Side-chain swaps at a nanobody interface with a Halosimplex DUF7344 protein

The target, a DUF7344 domain-containing protein from Halosimplex, was represented by this sequence: MSPMDGKTRYGNRSLVYDALADERRRRVVRLLDDADAALTIEELAERMVERDDGGPDSAADEAAITRLRTSLYHVHVPKLSDAGVVRFSPEQRRVRLTDSVSLDALDAIGS

The starting binder was a nanobody (VHH) with this sequence: QVQLQESGGGLVQPGGSLRLSCAASGFTVSKYNMSWVRQAPGEGREWVSYIFSKDGSIYYARSVKGRFTIARDNVKNTLYLLMDSLKSDDTAVYYCARDDDTSDSDEPSFHWGQGTQVTVSS

Structure prediction before any mutation:
């Protein structure tokens, strides 16, 4: 395979796709887009655990929030930041969406 | 045999519109993460849009925000890119791509179409 045919295209495209491939990271992006503001890791974790049925807070929710906070800080937000999707201030524990991607609320595809 | 066939490109004036089609055979489009990617002369490939199969979520690159729309037609097994308000910077070969990697994070594998040329020129 010649070098011209072996298109080595590693750039923001691969990083962005990889960052968005995980459903939890897509939820982070959606929450930041909806807020149109920076959120703390704590705020993200709480909103990501909040139940759709309006159930009360519980010890299980608190444990889930704690686990999510840890993974957001050490894994998920750094992956989004490396891809340029968010800007992360680790000392302030604040995350904001950059303008590198734009979201659609839902696709127009019928199923 | 998996195939992706892009069509609908052409020469258009700035401000014009085009609809690109990606006819898929050998697989069901809605079961895979799909994307549109473009490559301008002398540049690397730039992602344009992603659609994620599991939750249907859609993302666009900043450069096309508000101007392009990705869509799927499950009856025709076809992916579309509706392009409005075209600019000279949109001149590129546009590729439809399927992510073959369903759970393996080591090296994602993409199946690419042949591409369709879009030229925006006054």
């Amino acid at each position: 395979m010649s070098p011209m045919d072996g298109k080595t295209r590693y750039g923001n495209r691969s990083l962005v796709y990889d960052a968005l491939a995980d459903e939890r990271r897509r939820r982070v992006v959606r929450l930041l887009d909806d807020a149109d503001a920076a959120l703390t890791i704590e705020e993200l974790a709480e909103r990501m655990v909040e139940r759709d049925d309006g159930g009360p807070d519980s010890a299980a929710d608190e444990a889930a929030i704690t686990r999510l906070r840890t993974s957001l800080y050490h894994v998920h937000v750094p992956k989004l930041s490396d891809a340029g999707v968010v800007r992360f201030s680790p000392e302030q524990r604040r995350v904001r969406l950059t303008d590198s991607v734009s979201l659609d609320a839902l696709d127009a595809i019928g199923s | 045999q998996v195939q992706l066939q892009e069509s609908g490109g052409g020469l258009v004036q700035p401000g014009g519109s085009l609809r690109l089609s990606c006819a898929a055979s050998g697989f069901t489009v809605s079961k895979y993460n799909m994307s549109w990617v473009r490559q301008a002369p002398g540049e690397g490939r730039e992602w344009v849009s992603y659609i994620f199969s599991k939750d249907g979520s859609i993302y666009y690159a900043r450069s096309v925000k508000g101007r392009f729309t990705i869509a799927r037609d499950n009856v025709k097994n076809t992916l579309y890119l509706l392009m409005d308000s075209l600019k000279s910077d949109d001149t590129a070969v546009y590729y439809c791509a399927r992510d073959d990697d369903t759970s393996d994070s080591d090296e994602p594998s993409f199946h690419w179409g042949q591409g369709t040329q879009v030229t925006v020129s006054s």

The site combined a helical surface of the target, including V16, Y17, L20, A21 and R26, with the preceding loop around R13 and a separate stretch from D99 to D104. In the starting model, binder residues N33 of CDR1, Y50 and F52 of CDR2, and D99 and F110 of CDR3 surrounded target Y17. Binder D55 formed a salt bridge with target R26, while binder I58, Y60 and R62 made backbone hydrogen bonds with target D104, S102 and S100, respectively. Numbering is sequential along each chain and follows no antibody scheme.

All structures and binding verdicts here came from calculation, not experiment. Each step was made on the best design so far, the incumbent, and compared with it.

The first step, Y50F + Y59N, was predicted to diminish binding greatly. Phenylalanine at position 50 still lay against target Y17 but lacked the hydroxyl for a hydrogen bond to the backbone of target R13. Binder Y59 had covered target L20, R26 and L103; the smaller asparagine kept only L20 of these and bonded to the backbone of target S102. The binder shifted, gaining some contacts but losing the backbone bond made by its Y60. Either swap could have been responsible, and neither was kept.

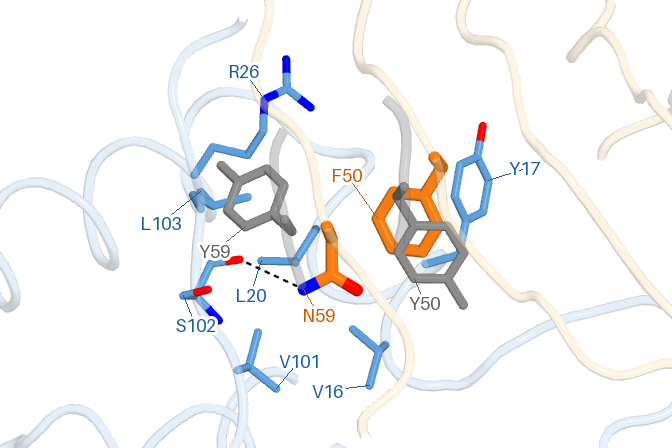
Y50F + Y59N is shown with old side chains in gray, new ones in orange, and target residues, including Y17, L20, R26 and L103, in blue. Here and below, any dashes link polar atoms that lie close in one sampled model; the text follows the consensus of the predictions, so the two can differ.

With D99M + D100I, the nanobody was predicted to bind better. Methionine gave up the aspartate's hydrogen bond to target Y17 but stayed against that residue. Position 100, previously without a stable contact, now rested on target R13 and bonded to Y17 through its backbone. Replacing two carboxylates may have made this part of CDR3 easier to bury, although the swaps were not tested separately. This design became the incumbent. In its adjusted pose, binder Y50 bonded to target S14, and binder F110 left target Y17 and lay against N12.

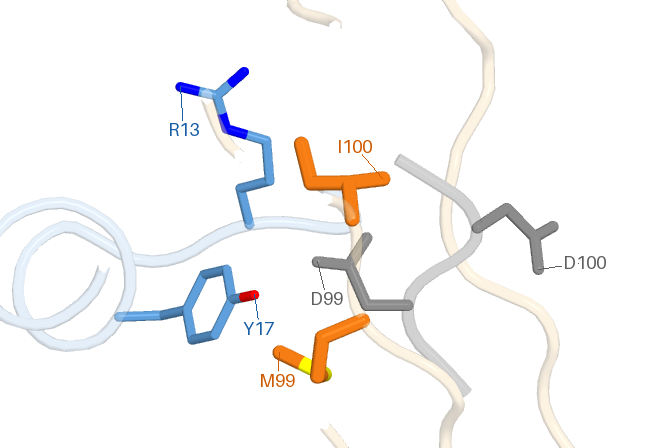
D99M + D100I is shown beside target R13 and Y17.

Y50E + F52R was far inferior by the score. Both original rings had pressed against target Y17, and F52 had also reached target L20, A21 and R26. The variant could not be placed reliably, so its contacts were unknown, but two charged side chains were plausibly a poor match for this largely nonpolar patch.

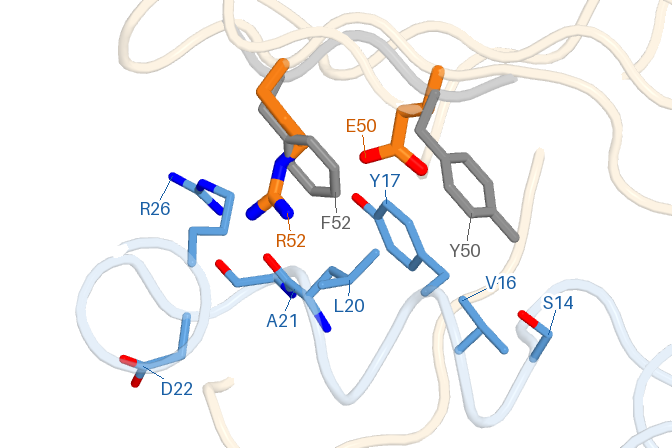
Y50E + F52R is overlaid on the earlier pose near target S14, Y17, L20 and R26.

The next step, I58N + T102S, was predicted to bind worse. Binder I58 had lain against target D104 and shared a backbone hydrogen bond with it, whereas asparagine only grazed target residues 102 to 105. Serine lost the faint contact of binder T102 with target D18, and the bond from binder I100 to target Y17 also disappeared. Isoleucine favors an extended backbone more than asparagine does, which may explain the loosened pairing.

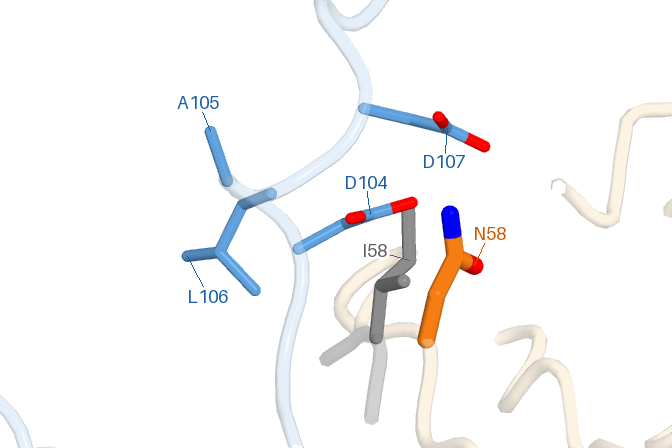
I58N is shown alongside target D104, A105, L106 and D107.

Y50M + F52M was predicted to diminish binding sharply. No dependable arrangement of the complex emerged. Methionine preserved hydrophobic character, but offered neither the flat rings that had met target Y17 nor the hydroxyl that had reached target S14. This suggested that being nonpolar was insufficient at one or both positions.

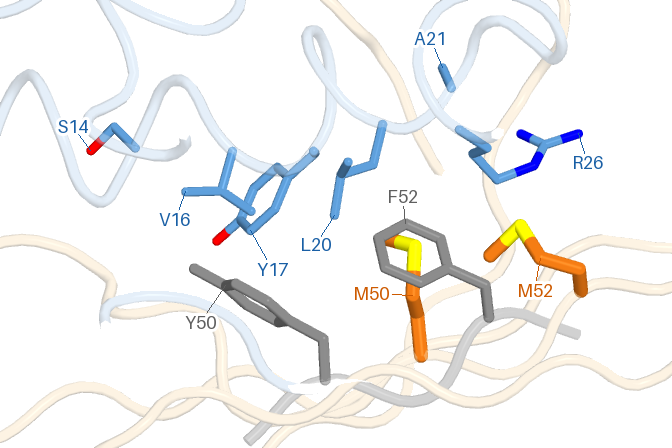
Y50M + F52M is shown with target S14, Y17, L20, A21 and R26.

The S57K + I100V variant was predicted to bind much worse. Binder S57 had only brushed target R26 in the incumbent, and the longer lysine brought a positive charge close to target R30. Valine retained the backbone bond to target Y17 but lost isoleucine's contact with target R13. Both repulsion and reduced packing could have contributed.

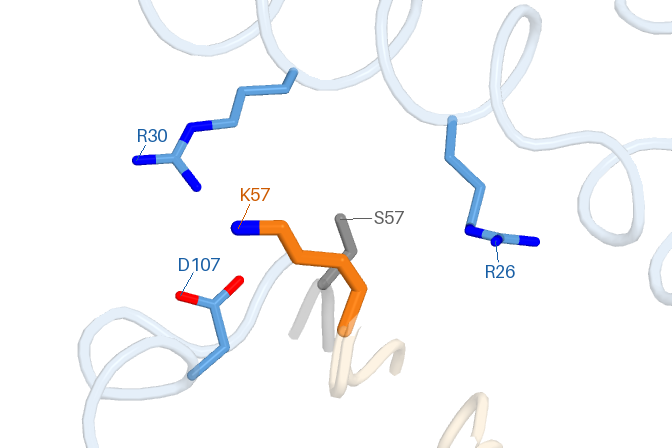
S57K is shown near target R26, R30 and D107.

By the score, F52R + M99D was greatly inferior. It removed the ring spanning target Y17, L20, A21 and R26 and returned a charge to the neighborhood of Y17. The model settled on no reliable pose. Since the starting design had docked with aspartate at binder position 99, the arginine, close to target R26, was the likelier source of that disruption.

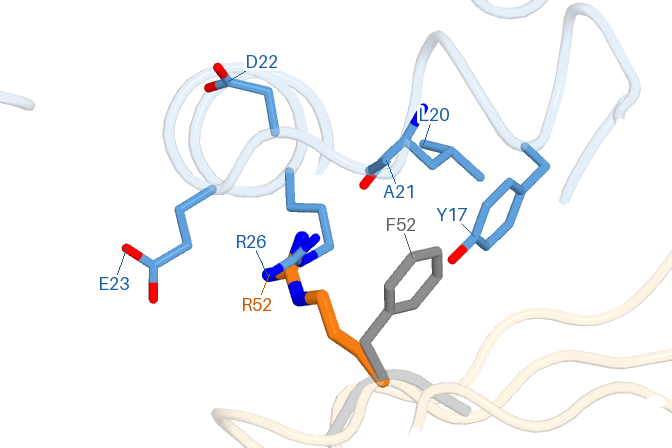
F52R, from F52R + M99D, is overlaid on the earlier pose among target Y17, L20, A21 and R26.

F52R + F110L was also predicted to bind far worse. Binder M99 was preserved this time, while the ring beside target N12 was replaced, and the binding geometry again remained unresolved. Arginine at position 52 had now fared badly with three different partners, which implicated it without isolating its effect.

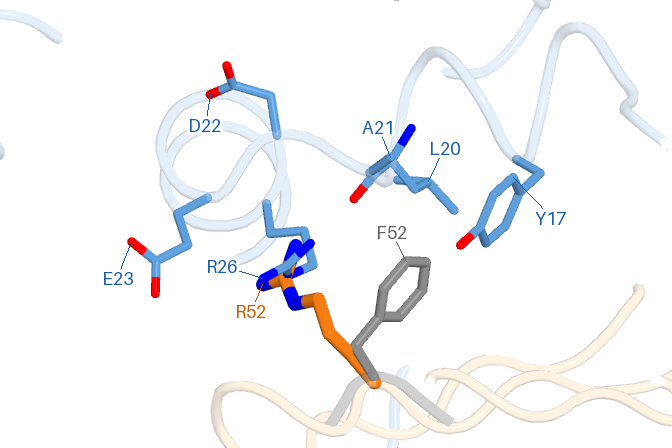
F52R, from F52R + F110L, is superimposed on the earlier pose near target Y17, L20, E23 and R26.

The pair N33I + F110T was predicted to diminish binding severely. Binder N33 had both touched and hydrogen-bonded to target Y17, and an isoleucine side chain could not supply that bond. Threonine meanwhile replaced the ring next to target N12. Without a trustworthy pose, the loss could not be traced to particular new contacts.

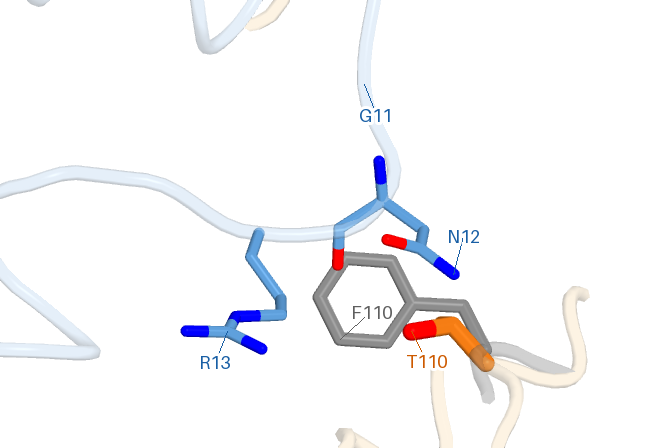
F110T is overlaid on the earlier pose beside target G11, N12 and R13.

D55W + S105W proved far inferior by the score. Binder D55, although near the like-charged target E23, had formed a salt bridge with target R26; binder S105 had no consistent partner. The variant could not be positioned with confidence. Loss of the charge pair was one possible cause, and the bulk of two tryptophans another.

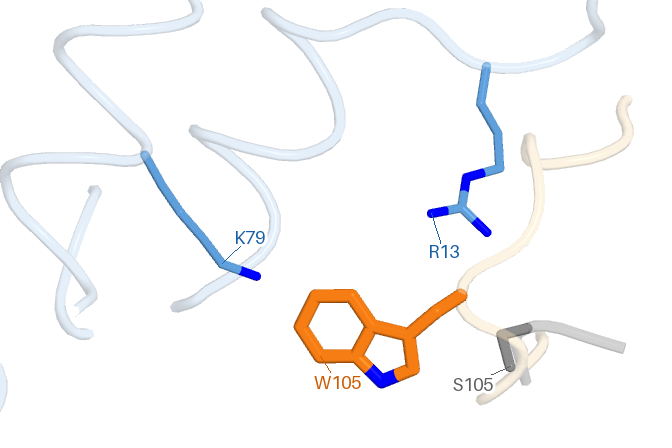
S105W is laid onto the earlier pose with target R13 and K79.

With N33T + F110V, the design was predicted to bind worse. Threonine made only glancing contact with target Y17 and did not reproduce asparagine's hydrogen bond, while valine lost the contact with target N12. A polar group at position 33 apparently needed suitable reach and orientation to make that bond.

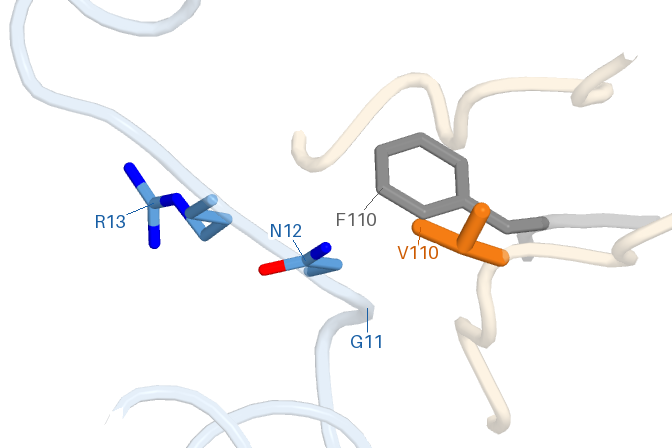
F110V is shown next to target G11, N12 and R13.

Y59P + S109R was predicted to diminish binding by a wide margin. Proline kept contact with target L20 and L103 but not R26, and neither residue at position 109 engaged the target steadily. As the binder moved, its N33 lost packing against target Y17 and its I100 lost the backbone bond to that residue. Proline's constrained backbone may have spread the disturbance beyond the missing ring.

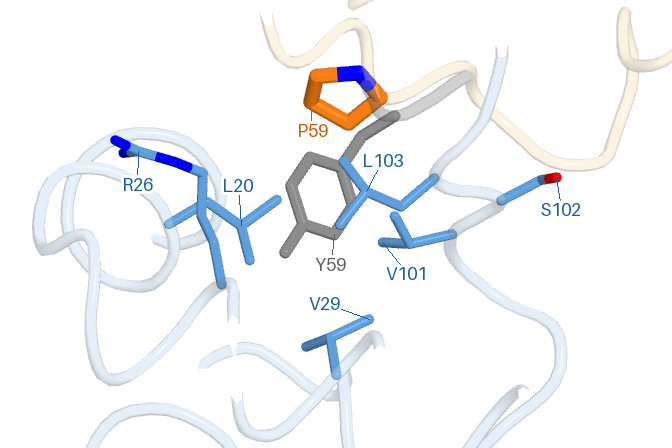
Y59P is shown among target L20, R26, V29 and L103.

The step to D55K + I100D gave a design greatly inferior by the score. It reversed the charge that had paired with target R26 and restored aspartate where isoleucine had rested on target R13. No credible pose was obtained, so repulsion between lysine and R26 remained an inference from the incumbent's structure.

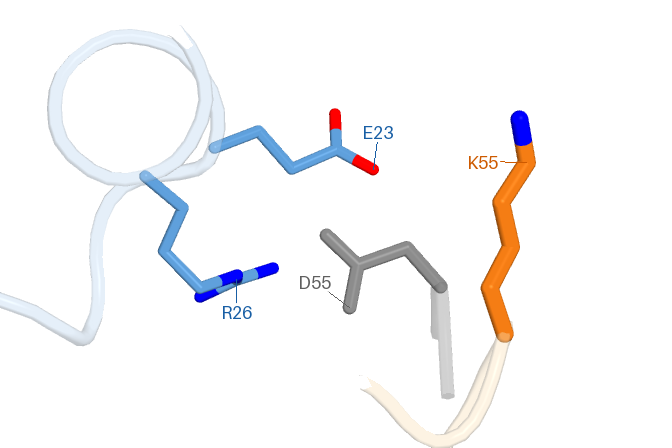
D55K is overlaid on the earlier pose near target E23 and R26.

M99D + F110L was predicted to bind much worse. Aspartate still lay against target Y17, while leucine left target N12 and only skimmed R13. In the shifted complex, binder V37 gained contact with target R13, but binder F52 lost target A21 and binder I100 lost its bond to Y17. These changes were consistent with a cost for placing charge beside Y17, though the leucine could also have mattered.

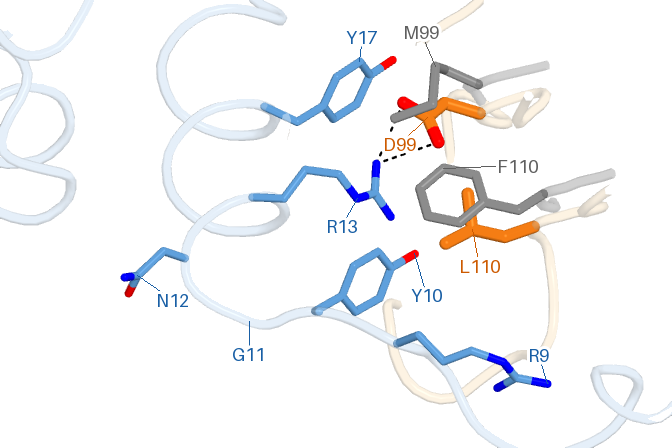
M99D + F110L is shown with target residues R9 to R13 and Y17.

Y59S + F110I was predicted to diminish binding heavily. Both swaps removed aromatic rings, and the resulting complex was too uncertain to interpret. Serine was probably too short to span target L20, R26 and L103 as tyrosine had, in keeping with the reduced coverage by asparagine and proline.

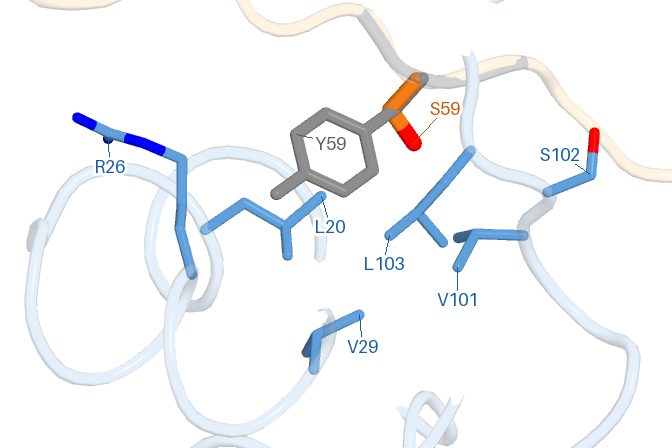
Y59S is superimposed on the earlier pose near target L20, R26, V29 and L103.

The N33L + F110V design was far inferior by the score. Leucine resembled asparagine in size but lacked the amide that had bonded to target Y17, and no reliable placement was found. The same valine had accompanied a smaller setback with N33T, suggesting that position 33 tolerated a small polar residue better than a hydrophobic one.

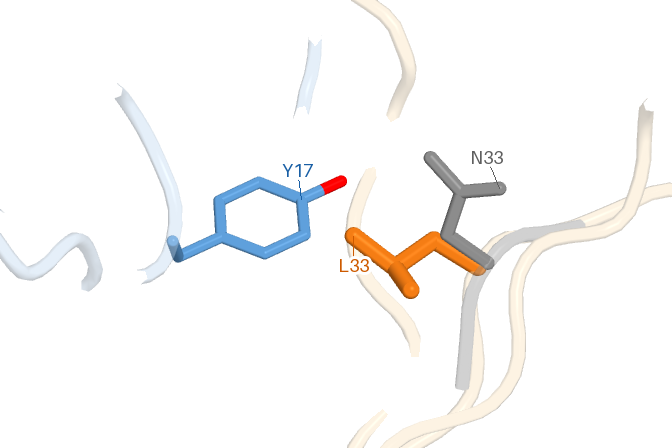
N33L is laid onto the earlier pose beside target Y17.

Combining N33T + M99D was predicted to make the nanobody bind far worse. Both replaced residues had touched target Y17, and the variant had no well-defined pose. Each swap had allowed a pose in another pairing, so altering two neighbors of Y17 together may have compounded their effects.

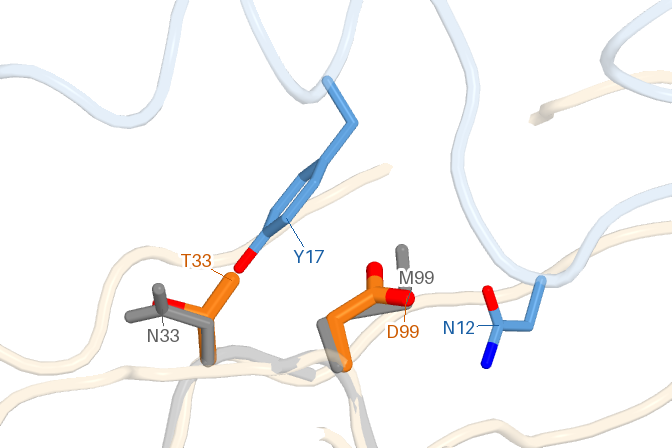
N33T + M99D is overlaid on the earlier pose with target N12 and Y17.

I100Y + F110D was predicted to boost binding. Tyrosine preserved the contact with target R13 and the backbone bond to Y17, added packing against target Y17 and D18, and formed hydrogen bonds to D18 and the backbone of target S14. Aspartate at position 110 only lightly met target T8, R9 and N12, and in the adjusted pose binder S57 bonded to target R26. A ring bearing a hydroxyl seemed well suited to this partly polar surface, although its contribution was not separated from that of F110D. Both swaps were kept.

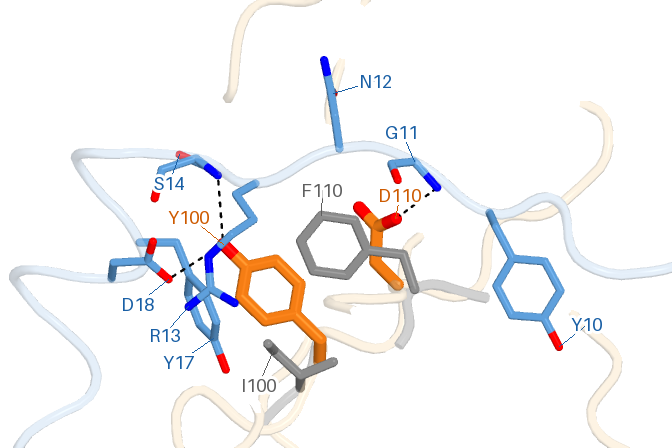
I100Y + F110D is shown with the old binder laid onto the new pose, near target N12, R13, S14, Y17 and D18.

This design was the best overall. It differed from the start by D99M + D100Y + F110D, was predicted to bind far better, and had a confidently modelled interface.

Its sequence was: QVQLQESGGGLVQPGGSLRLSCAASGFTVSKYNMSWVRQAPGEGREWVSYIFSKDGSIYYARSVKGRFTIARDNVKNTLYLLMDSLKSDDTAVYYCARMYDTSDSDEPSDHWGQGTQVTVSS

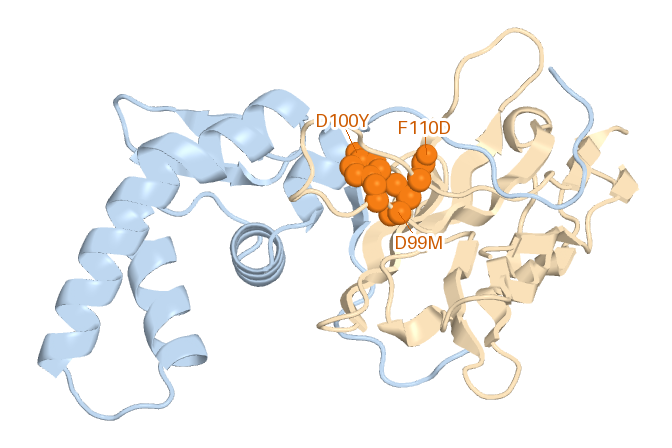
The whole final complex is shown with the target in pale blue, the binder in pale orange, and the side chains of D99M + D100Y + F110D as orange spheres.

Taken together, the predictions favored a binder that enclosed target Y17, with a hydrogen-bonding amide at position 33, aromatic rings at 50 and 52, uncharged methionine at 99, and a large side chain at 100, best of all a tyrosine able to pack and hydrogen-bond. They also favored tyrosine at binder position 59, across target L20, R26 and L103, and an acidic residue at 55 with a small polar one at 57, facing target R26 and R30. Binder I58, Y60 and R62 supplied backbone pairing, and binder W47 covered target V16 and V101, although of these only I58 was varied. Position 110 did not require a ring, since the best design carried aspartate there.

Because all swaps came in pairs, these preferences remained inferences. The predictions disfavored designs that removed the CDR2 rings, placed positive charge at binder positions 52, 55 or 57 near the target's arginines, made position 33 hydrophobic, returned aspartate to 99 or 100, or put asparagine at 58 or proline at 59 in the segment paired with the target's strand.